Interviewer: The target is regulatory subunit A of the phosphatase PP2A, from leotiomyceta. The site is largely helical, with greasy side chains lying among polar and charged ones. How does a binder cover the first kind without stranding the second?

The target sequence is: MAFDWANDSIIPKVVAMGQHPNYLYRMTTCFAISTLAPVITLKMIEGSILPILDRLSKDDIPNIRFNVAKSYAVLIDILQRLPEDGTISELEKSDQAKSPSPRNQSIIQHQILPHLEQLKQDEDVDVRYFATTAAGNYGEAMQTSP

The starting binder, a 90-residue minibinder, is: EIQKDFKKLIELYLKIARNADDPEVSNEDKKELLKEFKEAFDEFMDKHAEYLRAQPNFTDEQIKKLIKIYGELFKDIFGDEIEEFEKKIK

Co-folded model of the target and the binder:
């Protein structure tokens, strides 16, 4: 029920706003991703959220691009805790381990971090700052967890 | 913060969906659940407005527009189901 409702009602609306000609609507897509963390599934991340963020990472507006970097940081946090077949809110009700799955680690390392690396080379100083912060926080977490 | 407020709002929304047609749920219980949802929604929107006002690189006018756009999004997400639930309350 929660997965079907979120997939059918929430995610399409959030994605559609990310393609809007007015950048304030596209900005709302970035903010909504942070808000939706408790109900985001891996299917939504791979099928909808990562594709729209990839598009927005190349947006002409710097404010969009640095908020994409912030959204990638949120997704990294989600993926470190997300079960492959559920949501973070469902995980809080189960005894499932907190370690990220190999698939989630692969998404971070092979899809998110490469986009952050591109954003670290952005022409805009704020975009570079938020991209570096997002990548650095993940790097620090890996170092304390060996 | 915002995620915690949204989680509470979603839990109430799902409770409404599960209870809408349950014959064991009284009209009084439905009214109370609707009140709880509306209060949680207003709190969620107030917290999000505070969050938006703190964001860099926007004018006051742009912030007002963002608050409105965000509100329209979540009213659209929840609106049909809540309106249907309201109609089922005598």

Designer: We can weigh each mutant against the incumbent, the best design so far. All structures and effects of changes here are inferred by computation, not measured.

Interviewer: Take aspartate in place of the binder's Leu52, which touches target Phe31, and asparagine in place of Ile77, which touches target Trp5 and Ile10. I can only afford mutants predicted to bind better. Does this qualify?

Designer: It doesn't; predicted binding falls sharply, and no reliable binding arrangement emerges. Both changes put polar groups against greasy surface, a likely cost, though I can't divide the blame.

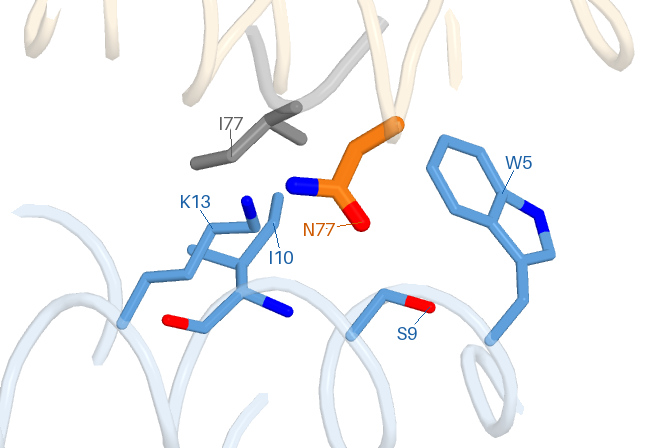
Asparagine in place of Ile77 near target Trp5, Ser9, Ile10 and Lys13, with the old side chain gray, the new one orange and target residues blue. Dashes in these pictures mark polar contacts in a single prediction; the text follows the consensus of the predictions, so the two can differ.

Interviewer: Binder Gln55, in the loop, meets target Phe31 and hydrogen-bonds to Lys70, while Leu73, in helix 3, meets target Lys13 and Met17. What is predicted for glutamate in place of Gln55 with tryptophan in place of Leu73?

Designer: Decline, and a steep one. The tryptophan reaches target Ile10, Val14, Met17, Ala32 and Leu36, but the glutamate only grazes its partners, and binder Tyr51 loses target Phe31. The bulky ring may shift the binder, though neither change is isolated.

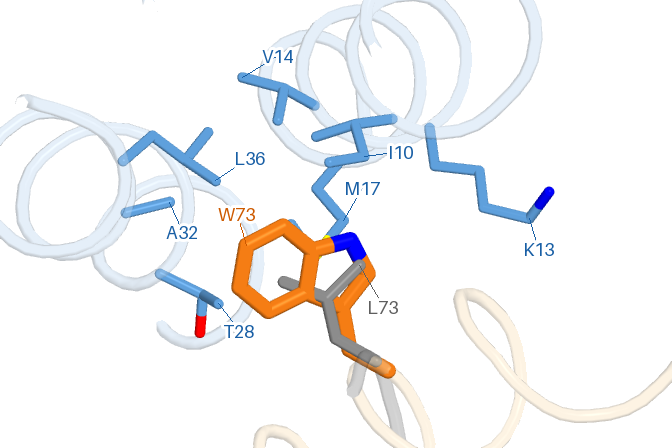
Tryptophan in place of Leu73, with target Ile10, Lys13, Val14, Met17, Thr28, Ala32 and Leu36.

Interviewer: The binder's loop residue Phe58 lies against target Leu24, Met27, Phe31 and Asn63. Would ordering isoleucine in place of Phe58 give me a better binder?

Designer: Yes, a better predicted binder, and the new incumbent. Isoleucine keeps only Met27, but binder His48 now meets target Phe31, and Pro56 meets target Phe66. Perhaps the smaller side chain lets its neighbours settle closer.

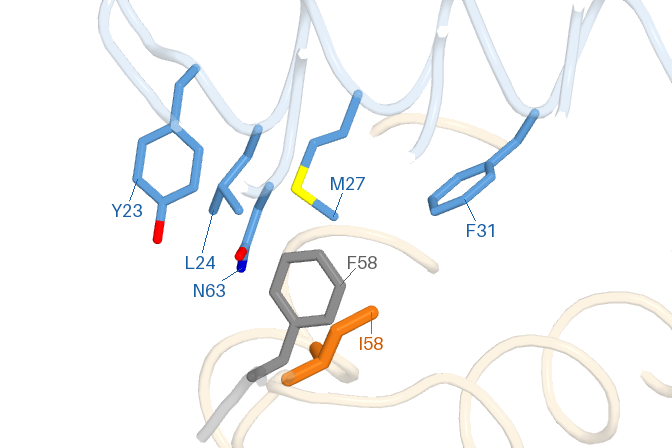
Isoleucine in place of Phe58, with target Tyr23, Leu24, Met27, Phe31 and Asn63.

Interviewer: Binder Lys7 now grazes target Pro38, and Leu73 touches target Met17. What does arginine in place of Lys7, with proline in place of Leu73, do to binding?

Designer: It becomes much weaker in the prediction, which cannot place the binder with confidence. Proline lacks the backbone hydrogen that helix 3 needs, making it my suspect, although the arginine is untested alone.

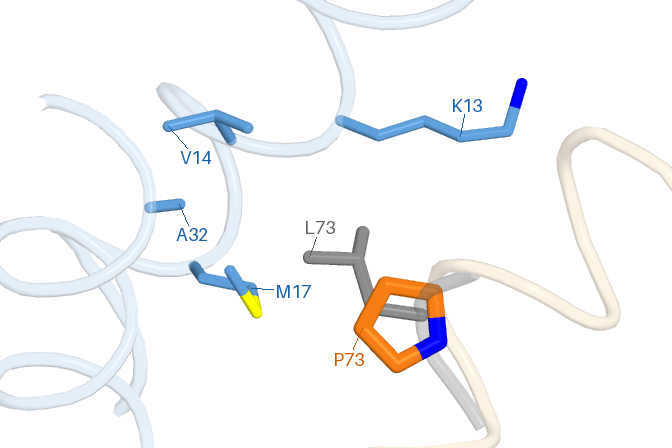
Proline in place of Leu73, overlaid on the incumbent's pose, with target Lys13, Val14, Met17 and Ala32.

Interviewer: Does phenylalanine in place of both His48 and Leu73 earn a place in my budget? The old residues touch target Phe31 and Met17, respectively.

Designer: It does; predicted binding goes up, and both changes join the incumbent. Phe48 keeps the Phe31 contact, while Phe73 spreads across target Lys13, Val14, Met17, Ala32 and Leu36. That patch may suit a ring larger than leucine yet smaller than tryptophan, but the credit belongs to the pair.

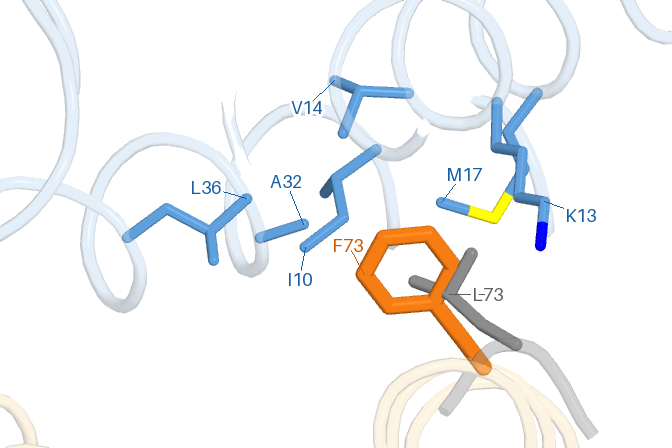
Phenylalanine in place of Leu73, with target Ile10, Lys13, Val14, Met17, Ala32 and Leu36.

Interviewer: Consider isoleucine in place of Leu66, arginine in place of Phe73 and methionine in place of Phe74. Leu66 touches target Leu24, Met27 and Phe31, Phe73 covers that patch, and Phe74 touches target Thr35 and Leu36. Your short forecast?

Designer: A large decline. Ile66 trades Met27 for target Thr28, Arg73 keeps only Met17, and Met74 makes no lasting contact. Losing both rings, and bringing a charge onto greasy surface, probably outweighs the change at 66.

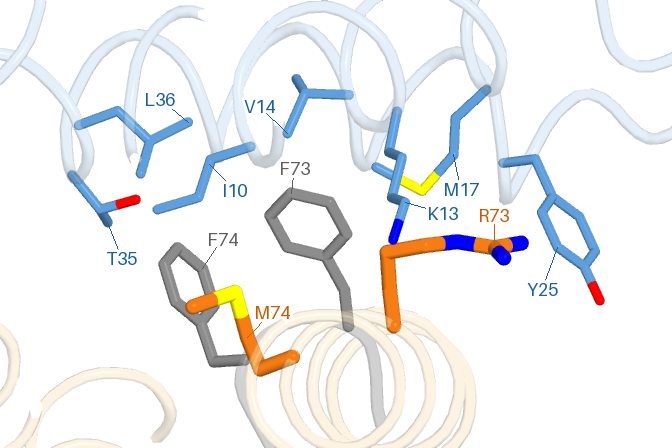
Arginine in place of Phe73 and methionine in place of Phe74, with target Ile10, Lys13, Val14, Met17, Tyr25, Thr35 and Leu36.

Interviewer: Binder Tyr13, in helix 1, just brushes target Trp5. Would phenylalanine in place of Tyr13 be a better order?

Designer: No, it is predicted to be about equivalent, so the incumbent stays. The ring rests against Trp5, but binder Phe6 loses target Val39, and Gln62 loses target Leu24. The hydroxyl seems dispensable.

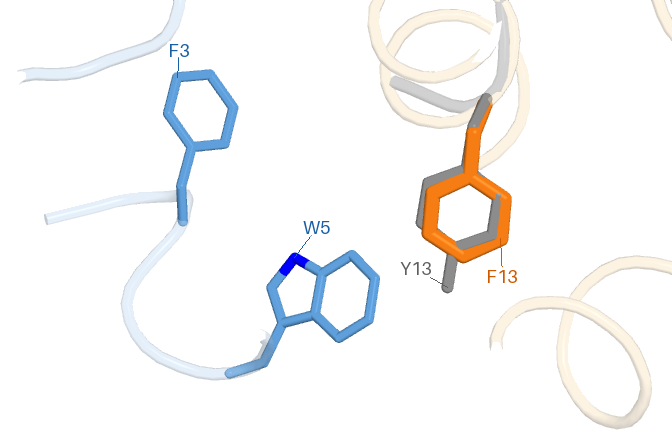
Phenylalanine in place of Tyr13, with target Phe3 and Trp5.

Interviewer: The binder's Ile10 touches target Phe3, and its Phe48 touches target Phe31. What follows from tryptophan in place of each?

Designer: Little; modelled binding is essentially unchanged. Trp10 meets the target's Ile10 and Val39 instead, and Trp48 stays on Phe31. There appears to be room for both, with no net reward for the bulk.

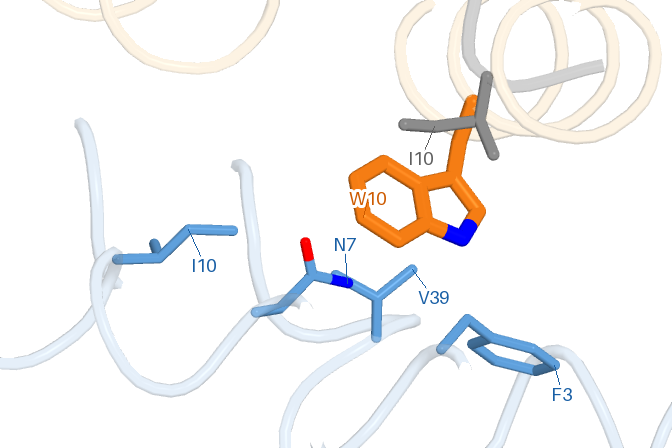
Tryptophan in place of binder Ile10, with target Phe3, Asn7, Ile10 and Val39.

Interviewer: Take phenylalanine in place of Tyr13 again, with glutamine in place of Phe48 and phenylalanine in place of Tyr70. Phe48 touches target Phe31; Tyr70 touches target Thr28 and Phe31 and hydrogen-bonds to Thr35. Does it qualify?

Designer: It doesn't; predicted binding goes down. Phe13 meets target Trp5, Gln48 slips out of steady contact, and Phe70 keeps its neighbours without the hydrogen bond. Since the change at 13 is neutral alone, I suspect the lost ring at 48, the lost hydroxyl at 70, or both.

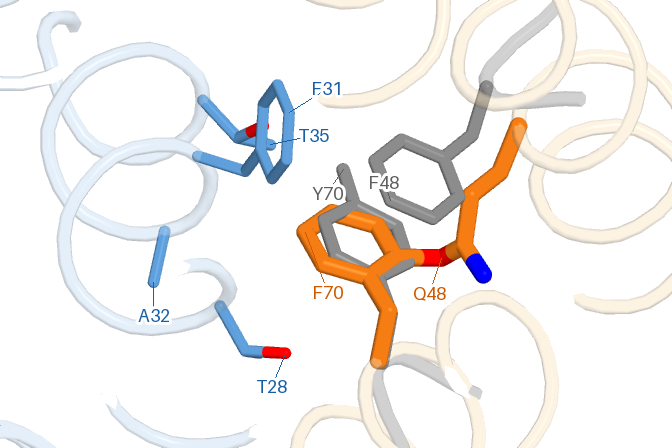
Phenylalanine in place of Tyr70 and glutamine in place of Phe48, with target Thr28, Phe31, Ala32 and Thr35.

Interviewer: Binder Gln62 hydrogen-bonds to target Tyr23 and touches Leu24, while Ile69 sits against target Leu24, Tyr25 and Thr28. How would you sum up phenylalanine in place of both?

Designer: A severe predicted decline, with no trustworthy complex to inspect. Phenylalanine cannot make the glutamine's hydrogen bond, and the rings may crowd target Leu24.

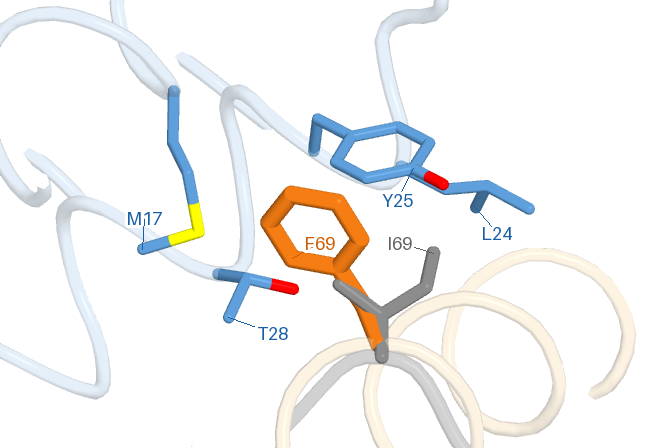
Phenylalanine in place of Ile69, overlaid on the incumbent's pose, with target Met17, Leu24, Tyr25 and Thr28.

Interviewer: Would tyrosine in place of Leu52, the helix 2 residue against target Phe31, give me a better binder?

Designer: No, a far worse one by prediction. Tyrosine only skims target Met27, Thr28 and Phe31, and binder Gln55 loses Phe31. Taken with the aspartate mutant, this suggests a space suited to a compact, nonpolar side chain.

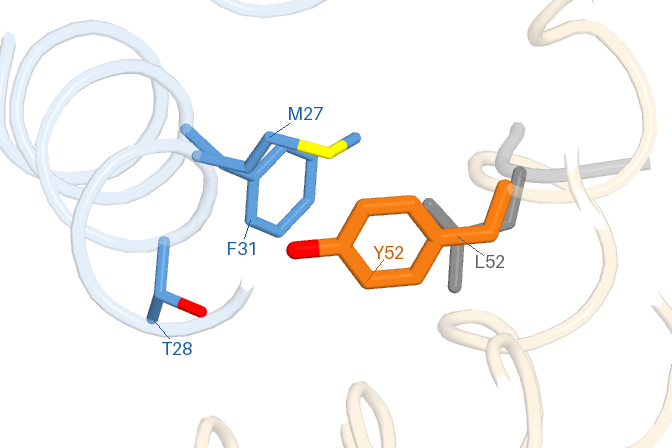
Tyrosine in place of Leu52, with target Met27, Thr28 and Phe31.

Interviewer: Binder Phe6 covers target Thr35, Leu36, Pro38 and Val39. What consequence does glutamate in place of Phe6 have?

Designer: Computed binding becomes weaker. Glutamate touches and hydrogen-bonds to Thr35 but abandons the rest, and binder Gln3 loses its bond to the backbone of target Ser34. A polar link apparently cannot repay the lost nonpolar cover.

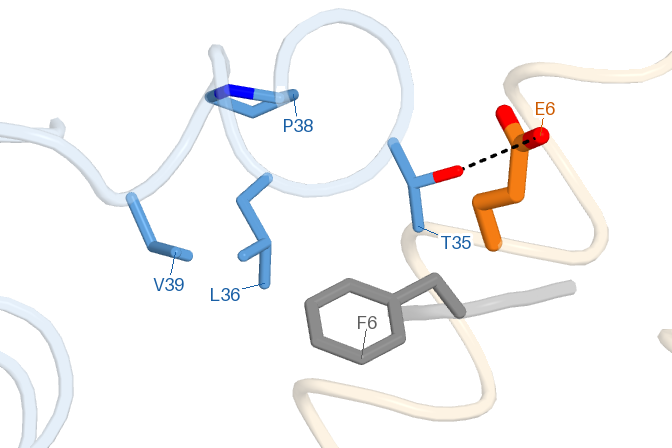
Glutamate in place of Phe6, with target Thr35, Leu36, Pro38 and Val39.

Interviewer: What about tyrosine in place of that same Phe6, leucine in place of Ile10 and valine in place of Phe74? The latter two touch target Phe3 and the Thr35–Leu36 pair, respectively. Worth the budget?

Designer: No; expected binding drops a long way. Tyr6 keeps only Thr35 and Leu36, Leu10 adds target Val39, and Val74 loses steady contact. Valine may be too short to fill the ring's space, but the other changes could contribute.

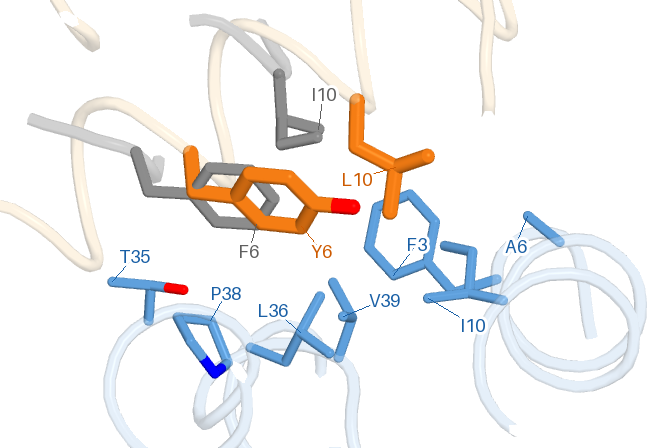
Tyrosine in place of Phe6 and leucine in place of binder Ile10, with target Phe3, Ala6, Ile10, Thr35, Leu36, Pro38 and Val39.

Interviewer: Give me a verdict on methionine in place of Leu66, which touches target Leu24, Met27 and Phe31.

Designer: Decline, as modelled. Methionine touches the same residues, so its own contacts don't explain it. Elsewhere, binder Tyr51 and Gln55 lose their hydrogen bonds to target Lys70 and Asn67, with Gln55 switching to Lys70, which suggests a small shift in seating.

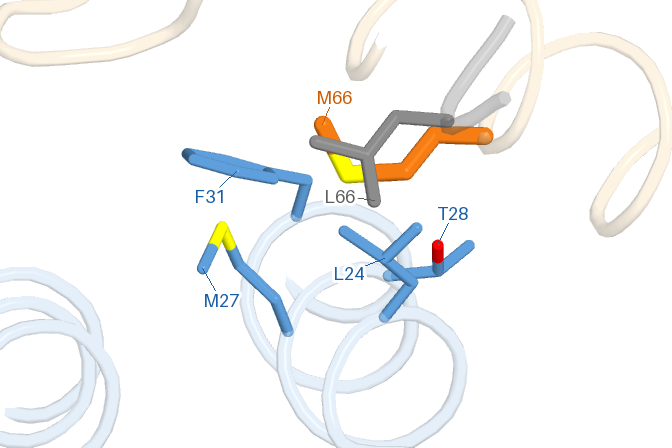
Methionine in place of Leu66, with target Leu24, Met27, Thr28 and Phe31.

Interviewer: Should I order aspartate in place of Leu14, glutamate in place of Gln55 and valine in place of Ile77? Leu14 grazes target Met1 and Ala2. Gln55 touches target Phe31 and Phe66 and hydrogen-bonds to Asn67. Ile77 touches target Trp5 and Ile10.

Designer: Yes, it is predicted to bind better, and all three changes enter the incumbent. Glu55 touches target Met27 and Phe66, keeps the Asn67 bond and forms a salt bridge with Lys70. Asp14 stays marginal, and Val77 keeps target Ile10. The charge pairing is a plausible reason, but it isn't isolated, and the same glutamate fails to make it in the mutant carrying Trp73.

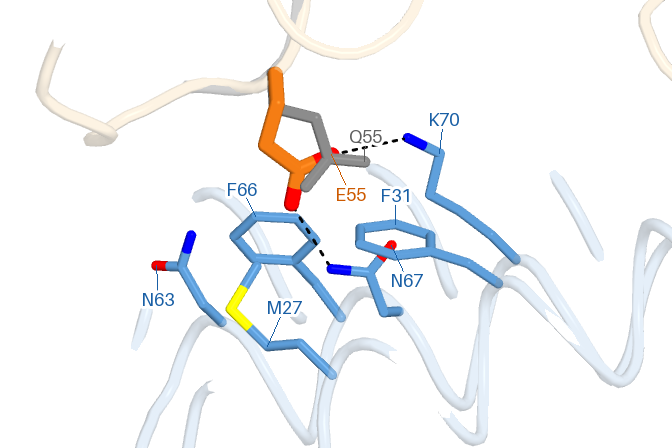
Glutamate in place of Gln55, with target Met27, Phe31, Asn63, Phe66, Asn67 and Lys70.

Interviewer: Binder Phe74 now touches target Ala32, Thr35 and Leu36. What does leucine in place of Phe74 do?

Designer: Predicted binding becomes much weaker. Leucine has no stable contact with the target, just like methionine and valine there, and this time the change stands alone. Being greasy seems insufficient without the ring's reach and shape.

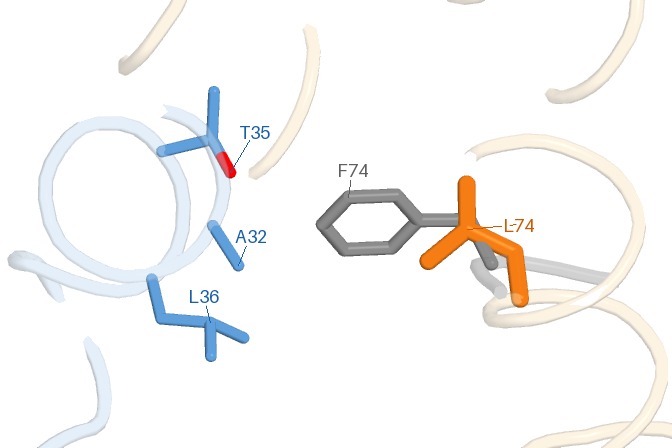
Leucine in place of Phe74, with target Ala32, Thr35 and Leu36.

Interviewer: Binder Lys7 touches target Pro38 and forms a salt bridge with Glu92. Does leucine in place of Lys7 qualify?

Designer: It doesn't; predicted binding is flat. Leucine keeps Pro38 and gives up the bridge. That pair may be exposed to water, where charges contribute little.

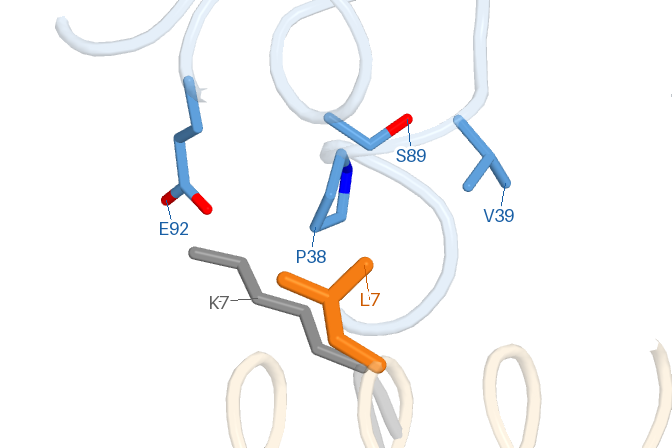
Leucine in place of Lys7, with target Pro38, Val39, Ser89 and Glu92.

Interviewer: And your verdict on alanine in place of the binder's Ile10, beside target Phe3, plus methionine in place of Leu66, against target Leu24, Met27 and Phe31?

Designer: A predicted decline. Both keep their partners, and Met66 adds target Thr28, but binder Tyr51 and Asn57 lose hydrogen bonds to target Lys70 and Asp126. This echoes the methionine alone, so the alanine need not be responsible.

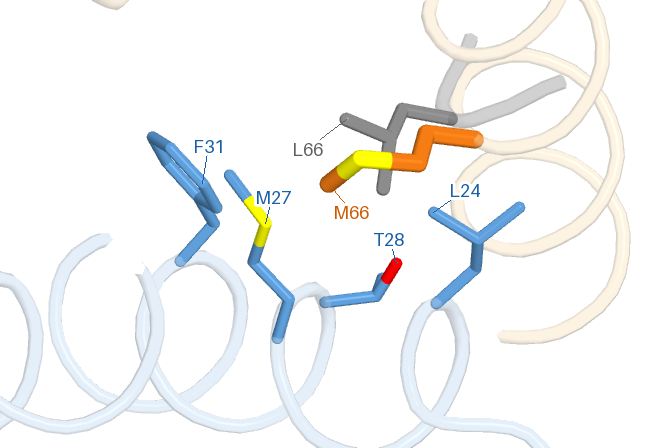
Methionine in place of Leu66, with target Leu24, Met27, Thr28 and Phe31.

Interviewer: Would leucine in place of both Lys7 and Ala17 buy me a better binder? Lys7 has target Pro38 and Glu92 as partners, while Ala17 has no regular one.

Designer: No, a roughly equivalent one in the prediction. Leu7 again keeps only Pro38, and Leu17 merely brushes target Ala2, probably too peripheral to matter.

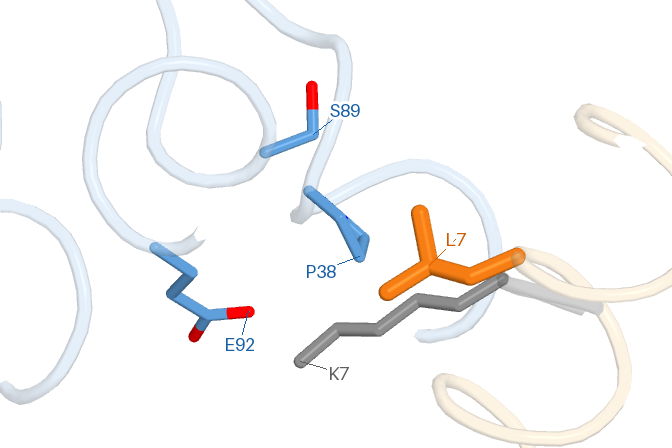
Leucine in place of Lys7, with target Pro38, Ser89 and Glu92.

Interviewer: Which design is best overall?

Designer: The incumbent carrying Asp14, Phe48, Glu55, Ile58, Phe73 and Val77. Its modelled interface is confident, and it is predicted to bind far better than the start.

Its sequence is: EIQKDFKKLIELYDKIARNADDPEVSNEDKKELLKEFKEAFDEFMDKFAEYLRAEPNITDEQIKKLIKIYGEFFKDVFGDEIEEFEKKIK

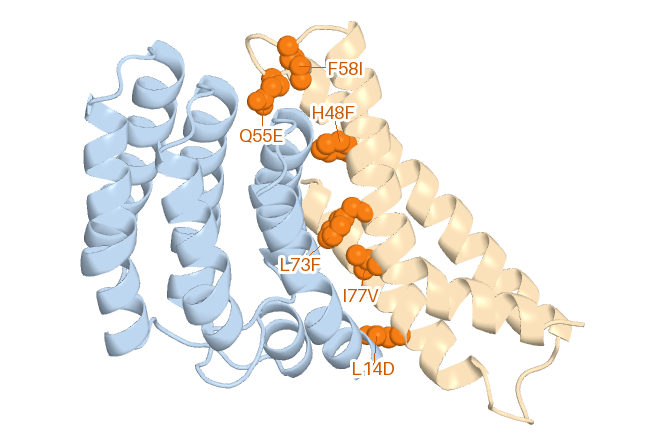
The whole final complex, with the target pale blue, the binder pale orange and side chains that differ from the start as orange spheres.

Interviewer: So what does this target want from a binder?

Designer: The predictions favor nonpolar cover of the right shape. Target Phe31 is surrounded by the binder's Phe48, Tyr51, Leu52, Leu66 and Tyr70, with leucine preferred at 52 and 66 and a ring apparently welcome at 48. They favor phenylalanine at binder positions 6, 73 and 74, covering the target around Met17, Ala32, Thr35 and Leu36, and a smaller residue such as isoleucine at 58.

Around that core, the favored design pairs binder Glu55 with target Lys70, Gln62 with target Tyr23, and Tyr70 with target Thr35, though none of those links is tested alone. Binder positions 7, 10, 13 and 17 look more forgiving. The predictions argue against charges on the greasy patches, proline within helix 3, tyrosine at 52, paired rings at 62 and 69, and giving up the ring at 74.